The binder covered the face of a β-sheet and a neighbouring helix on its target, a cytosolic protein from Sporolactobacillaceae. This surface combined valine and phenylalanine side chains with small polar groups and scattered charges.

Target sequence: MGMMSKLSAFFNSHVETSERNEDETLRTHYYKTTKDKLMDGIQSLIASEERFSLLDASKERGEISVNVVRGKKGFLVITVVNVRPFKTSVDISFTVEKGMNLGYGQKMIRQFYQRLDKEYTFVGVGINEQ

Starting binder sequence: EEDEEEVERRLRRRRQRRIISQFIYIASRHADDGGRREVRELYRQLRNMPDDDSDDAAFARFMRRLLELLA

Predicted starting complex, target first:
């Protein structure tokens, strides 16, 4: 019972990208570049905005964790996976610390992707066939 | 042969790790001092876990522990 309630609260406060997301704008983006370059670029993007405070970055795991400290406070987690030579995925998740996202996390994710799409060669969104 | 199934398994595993990382991060903000120490240990274990298709049970164990800490 307590575990089910915690899971429900998490999903109400959580938004993420995925390969087959019902929202097409939240499907995983792929870029024609390397994991290392994308990791560096994403960290620069984080550093350029006052609302973000970098918490951890691991190139080995392809993970960047960010504390959102202005606006709707919460946690931003970005994962970068090289799936083939020069084909690298970026997935983004955001959880608000209090309340519900109410579109805030979706907008943040779309803004992230929009900025990445301008810096790197976008080669597609996730697998929509099947 | 095309390893499309293997690529999809790798991506699924990465998503599992990303979800665990998200829970660890959230748990670290809501845990008391004892819980924070345990959260740091879980983070270390996840960081050292191999990337191969080794064990869905290991990821289930991580999630169970994290949900208990968030209780």
């Amino acid at each position: 019972m307590g575990m089910m309630s915690k899971l429900s609260a998490f999903f109400n406060s959580h938004v993420e990208t995925s390969e087959r997301n019902e929202d097409e704008t939240l499907r995983t983006h792929y870029y024609k570049t390397t994991k290392d370059k994308l990791m560096d670029g994403i960290q620069s993007l984080i550093a350029s905005e006052e609302r973000f405070s970098l918490l951890d970055a691991s190139k080995e795991r392809g993970e960047i964790s960010v504390n959102v400290v202005r606006g709707k406070k919460g946690f931003l987690v970005i994962t970068v996976v090289n799936v083939r030579p020069f084909k690298t995925s970026v997935d983004i998740s955001f959880t608000v610390e209090k309340g519900m996202n109410l579109g805030y996390g979706q907008k943040m994710i779309r803004q992230f992707y929009q900025r990445l799409d301008k810096e790197y060669t976008f080669v597609g969104v996730g697998i929509n066939e099947q | 042969e095309e390893d499309e199934e293997e690529v999809e398994r790798r991506l699924r595993r990465r998503r599992q790790r990303r979800i665990i990382s998200q829970f660890i991060y959230i748990a670290s903000r809501h845990a008391d001092d004892g819980g924070r120490r345990e959260v740091r240990e879980l983070y270390r274990q996840l960081r050292n876990m191999p990337d191969d298709d080794s064990d869905d049970a290991a990821f289930a164990r991580f999630m169970r522990r994290l949900l208990e800490l968030l209780a």

The binder had three helices. The first ran across the target's sheet from Val83 to Phe75, the second reached the target's Asp56, and the third rested on its Met3 and Leu7. All structures here were predicted, and every verdict on binding came from computed assessments of their interfaces, not from measurement. Each mutant was compared with the template, the best design up to that point.

## Mutant 1: R10K

R10K, in the binder's first helix, was predicted to leave binding about the same. Arg10 had donated a hydrogen bond to the backbone of the target's Asn82, whereas lysine lay against Val81. The positive charge survived, and that particular bond appeared dispensable. The template kept arginine.

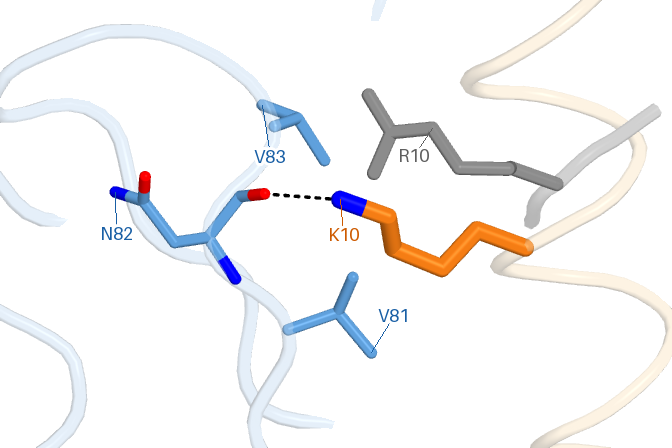
R10K beside the target's Val81, Asn82 and Val83, with the old side chain gray, the new one orange and target residues blue. These views use one predicted model apiece and draw its polar contacts as dashes; the text counts only contacts that most of the models share.

## Mutant 2: R18P

Midway along the first helix, R18P was predicted to diminish binding sharply. Arg18 had stretched over the target's Val77, Thr79 and Asp91, hydrogen-bonding to Thr79. The mutant could not be placed reliably on the target. Proline lacks arginine's reach and polar tip, and may also have distorted the helix.

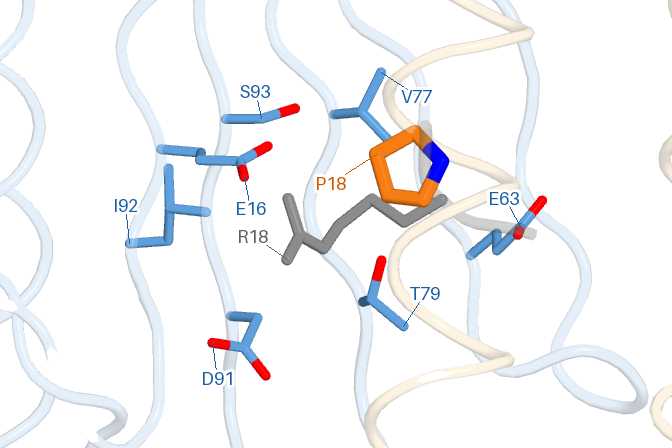
R18P with the target's Val77, Thr79 and Asp91.

## Mutant 3: R47E

No appreciable change in binding was predicted for R47E, in the second helix. Arg47 had only grazed the target's Arg61, while glutamate formed a salt bridge with it. The pairing brought no net benefit, perhaps because water competes well for charges at an interface's edge, and it was not retained.

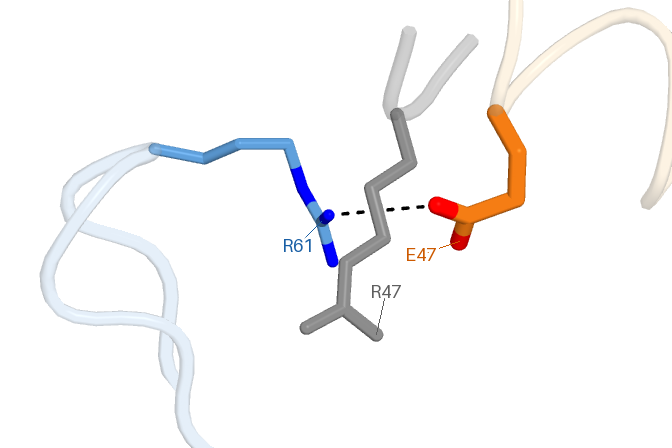
R47E and the target's Arg61.

## Mutant 4: R47L

R47L, at the same position, was predicted to diminish binding. In place of the light contact with the target's Arg61 came an uncertain arrangement of the whole complex. Since either charge had been tolerated, the site seemed to prefer a polar side chain to a hydrophobic one.

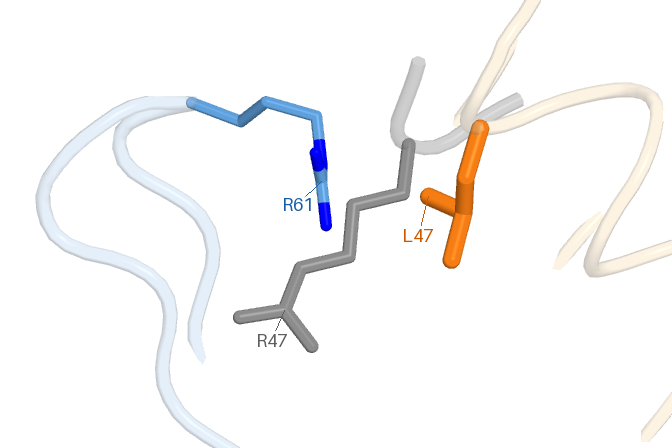
R47L near the target's Arg61.

## Mutant 5: R15K

The first-helix mutation R15K was also predicted to diminish binding. Arg15 had formed a salt bridge with the target's Glu16, and with lysine no dependable binding geometry emerged. Charge alone was apparently insufficient: arginine's longer side chain and flat guanidinium group may have engaged the carboxylate better.

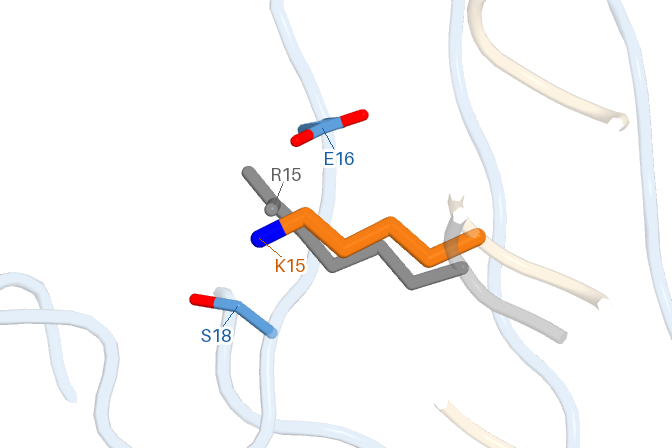
R15K with the target's Glu16 and Ser18.

## Mutant 6: Y43F

Predicted binding held steady with Y43F, in the second helix. Removing the hydroxyl ended a hydrogen bond to the target's Asp56, and phenylalanine made no lasting contact. Elsewhere, the binder's Arg29 and Leu70 settled against the target's Glu97 and Lys6, respectively, possibly offsetting a small loss. Tyrosine stayed.

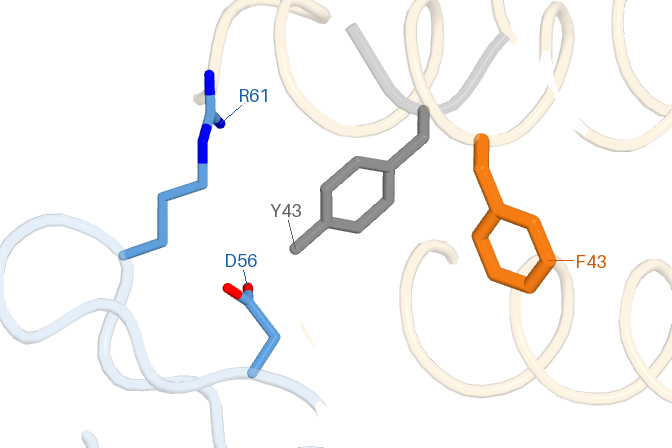
Y43F beside the target's Asp56 and Arg61.

## Mutant 7: E68Q

E68Q, in the third helix, made little difference to predicted binding. Glu68 had merely brushed the target's Met3, and glutamine found no consistent partner. Although the binder's Tyr25 gained a hydrogen bond to the target's Asn67, the template was not replaced.

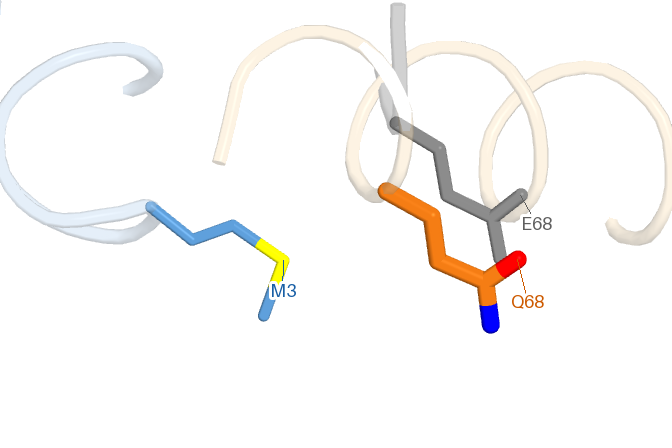
E68Q and the target's Met3.

## Mutant 8: R18H

For R18H, in the first helix, binding was predicted to diminish greatly. Arginine's contacts with the target's Val77, Thr79 and Asp91 gave way to a complex of doubtful geometry. Histidine is shorter and mostly neutral, but fits a helix far better than proline. The two mutants together therefore suggested that the arginine side chain itself mattered.

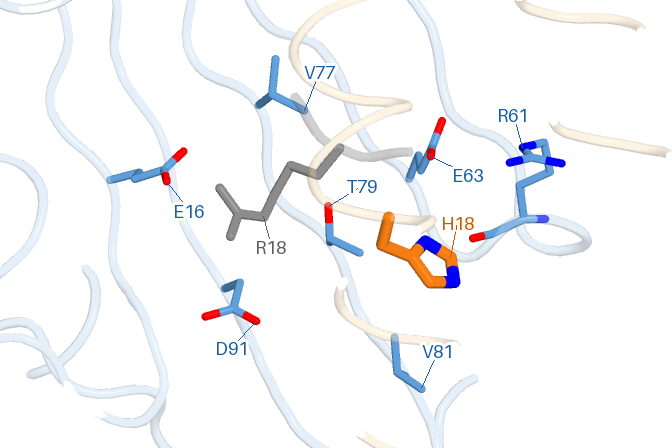
R18H with the target's Val77, Thr79 and Asp91.

## Mutant 9: I26N

I26N, late in the first helix, left predicted binding essentially unchanged. Ile26 had rested on the target's Phe75 and Thr95, whereas asparagine maintained no contact. Losing hydrophobic packing usually carries a cost, and the contacts did not explain its absence here. Isoleucine remained.

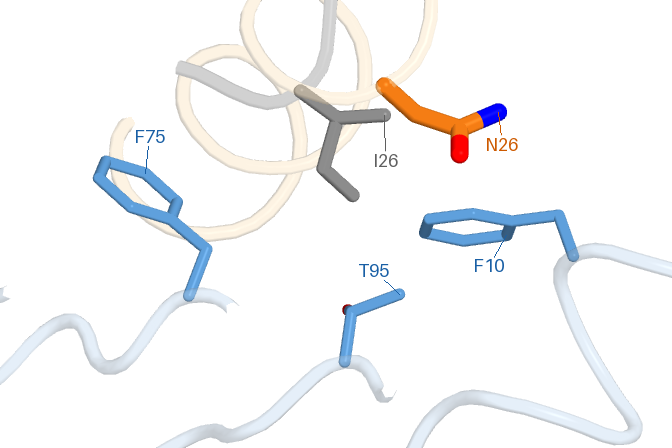
I26N near the target's Phe10, Phe75 and Thr95.

## Mutant 10: S21D

The mutation S21D, in the first helix, was predicted to diminish binding. Ser21 had sat just within reach of the target's Glu63, and the aspartate mutant had no well-defined position on the target. Repulsion between the neighbouring carboxylates was a plausible cause.

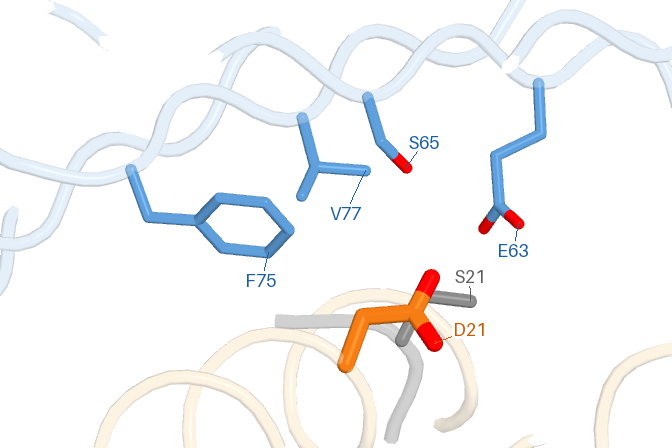
S21D with the target's Glu63, Ser65, Phe75 and Val77.

## Mutant 11: E68M

With E68M, in the third helix, predicted binding again hardly moved. Methionine, like glutamate, only skimmed the target's Met3, and new packing by the binder's Arg14 and Arg29 gave no overall advantage. Acidic, neutral polar and hydrophobic residues thus seemed interchangeable at this peripheral site, and Glu68 was kept.

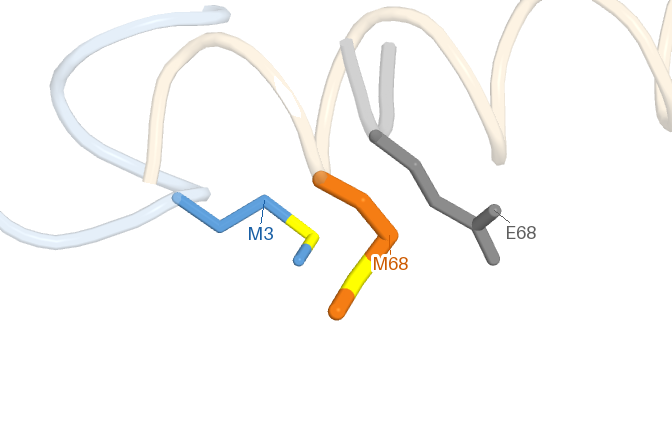
E68M beside the target's Met3.

## Mutant 12: Y25W

Y25W, in the first helix, was predicted to boost binding. Tyr25 had lain against the target's Leu55, Asn67 and Phe75. Tryptophan left Leu55 but kept Phe75, extended over Gly74 and Glu97, and hydrogen-bonded to Asn67. Its broader ring probably suited the space above a glycine, which has no side chain. This mutant became the template.

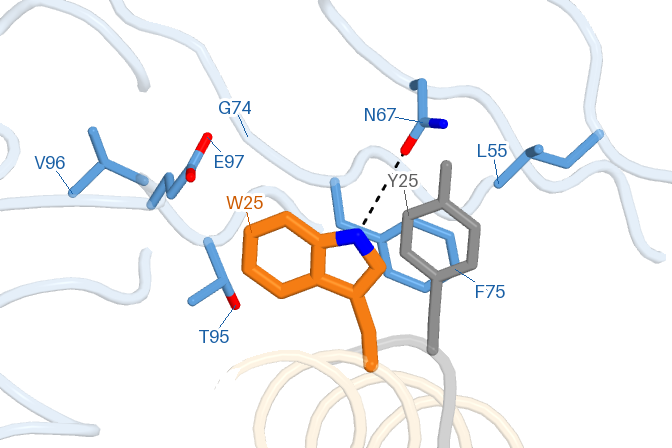
Y25W with the target's Leu55, Asn67, Gly74, Phe75 and Glu97.

## Mutant 13: R17M

Binding was predicted to diminish with R17M, in the first helix. Arg17 had stood close to the like charge of the target's Arg61, so its removal might have seemed helpful. Methionine, however, made only a glancing contact with the target's Glu63. Arginine's attraction to that acid may have outweighed the repulsion, and it was retained.

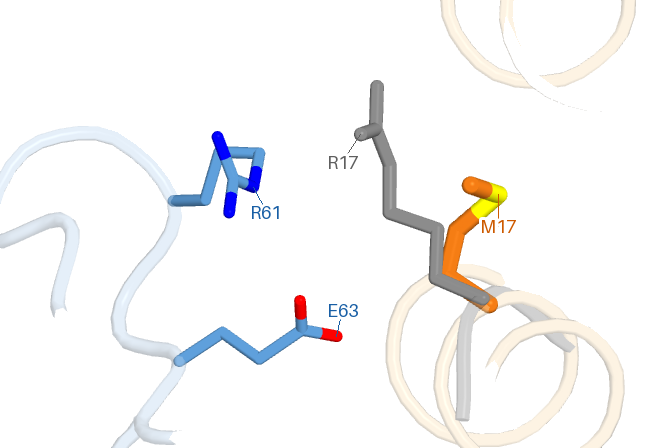
R17M with the target's Arg61 and Glu63.

## Mutant 14: S21R

S21R, one helical turn further on, was predicted to boost binding substantially. Serine had scarcely reached the target's Glu63, Phe75 and Val77. Arginine lay across Phe75 and Val77, hydrogen-bonded to Ser65 and formed a salt bridge with Asp56, although the binder's Gln22 lost some packing.

A long aliphatic stem with a positive tip seemed well matched to a hydrophobic patch bordered by acids, consistent with the earlier result for aspartate. The new template carried Arg21 alongside Trp25.

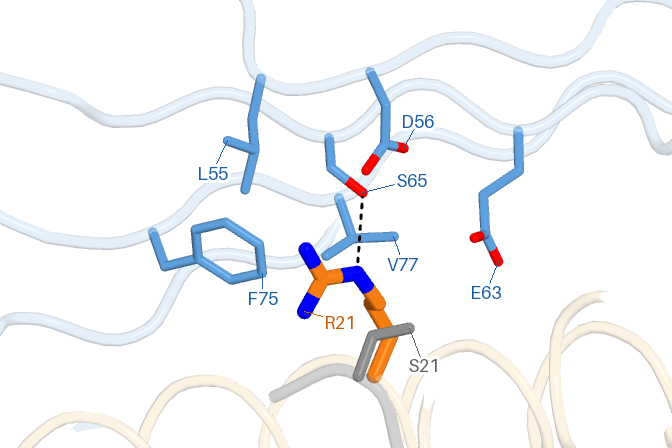
S21R with the target's Asp56, Glu63, Ser65, Phe75 and Val77.

## Mutant 15: D51P

In the loop after the second helix, D51P was predicted to boost binding. Asp51 had formed a salt bridge with the target's Arg61. Proline packed against that residue instead, as did the binder's Arg47, while the binder's Met49 and Arg21 lost hydrogen bonds to Arg61 and Ser65, respectively. Close packing and a stiffer loop may have been worth more than the ion pair. Pro51 joined the template.

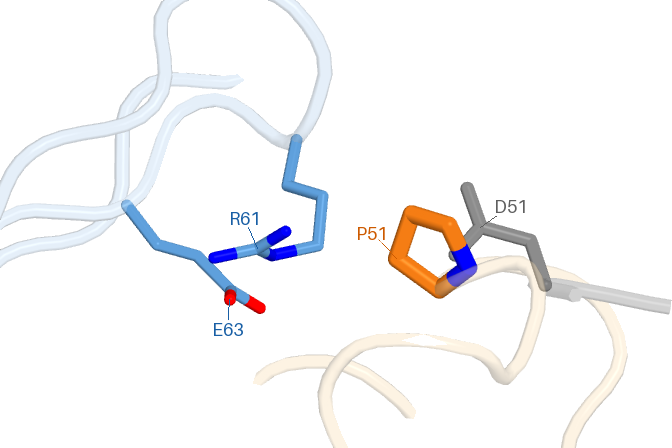
D51P beside the target's Arg61 and Glu63.

## Mutant 16: V7I

V7I, early in the first helix, had no clear effect on predicted binding. Val7 had contacted the target's Val83 and Ile127, and isoleucine also reached Arg84. The binder's Arg21 regained its bond to the target's Ser65 as well, yet neither addition registered overall. Valine appeared large enough and was kept.

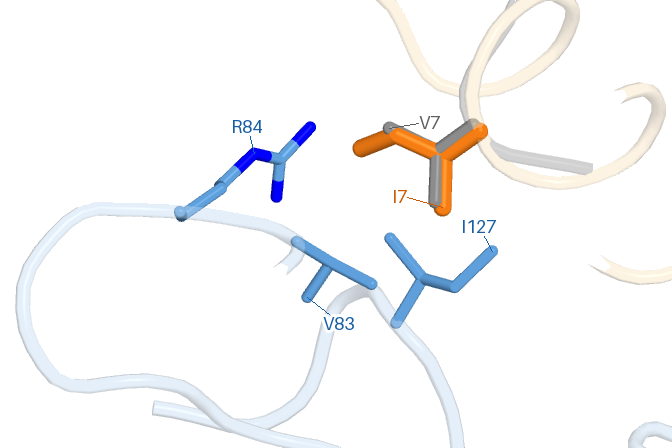
V7I with the target's Val83, Arg84 and Ile127.

## Mutant 17: R21S

The reversion R21S, in the first helix, was predicted to diminish binding. In this template, Arg21's steady contacts were with the target's Phe75 and Val77, which serine hardly touched. The binder's Trp25 also slipped off the target's Thr95, though it recovered its bond to Asn67. The result suggested that arginine's value lay at least partly in covering the hydrophobic patch, and it stayed.

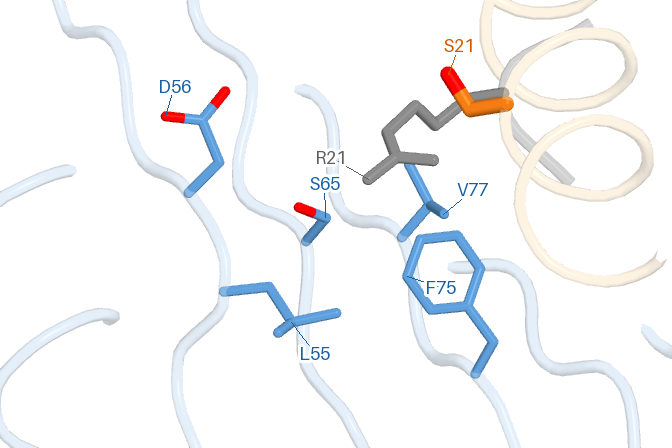
R21S with the target's Asp56, Ser65, Phe75 and Val77.

## The final design

The best design combined Y25W, S21R and D51P. Its interface was modelled with confidence, and it was predicted to bind far better than the starting design.

Final binder sequence: EEDEEEVERRLRRRRQRRIIRQFIWIASRHADDGGRREVRELYRQLRNMPPDDSDDAAFARFMRRLLELLA

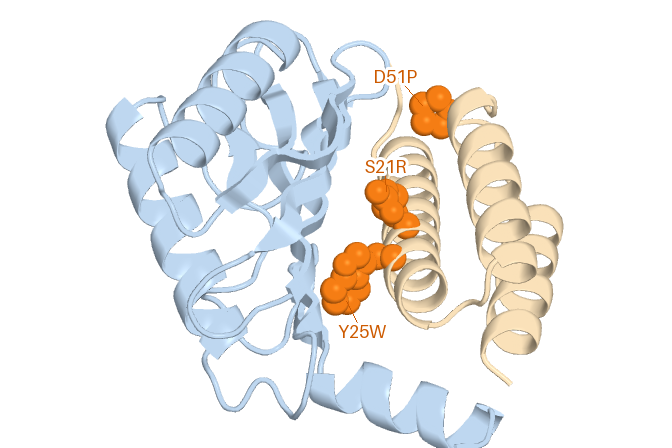
The whole final complex, with the target pale blue, the binder pale orange and side chains that differ from the start as orange spheres.

## What the target asked of a binder

The predictions favored long side chains laid across the sheet from the binder's first helix. Arg18 spanned the target's Val77, Thr79 and Asp91, Arg21 covered Phe75 and Val77, and the broad ring of Trp25 lay over Gly74 and Phe75. Arginine was also preferred at binder positions 15 and 17, where it formed salt bridges with the target's Glu16 and Glu63 in the final model. Beside the target's Arg61, proline at binder position 51 was favored over aspartate.

The binder's Gln22 hydrogen-bonded to the sheet, and its Leu11, Phe23 and Leu67 supplied hydrophobic packing, but none of these was varied. Binder positions 7, 10, 26, 43 and 68 tolerated the substitutions tried, and position 47 accepted either charge.

The predictions argued against proline or histidine at binder position 18, aspartate or serine at 21, lysine at 15, methionine at 17 and leucine at 47. They gave no reason to add salt bridges at the rim for their own sake, favoring instead side chains that covered the sheet and brought positive charge near its acidic residues.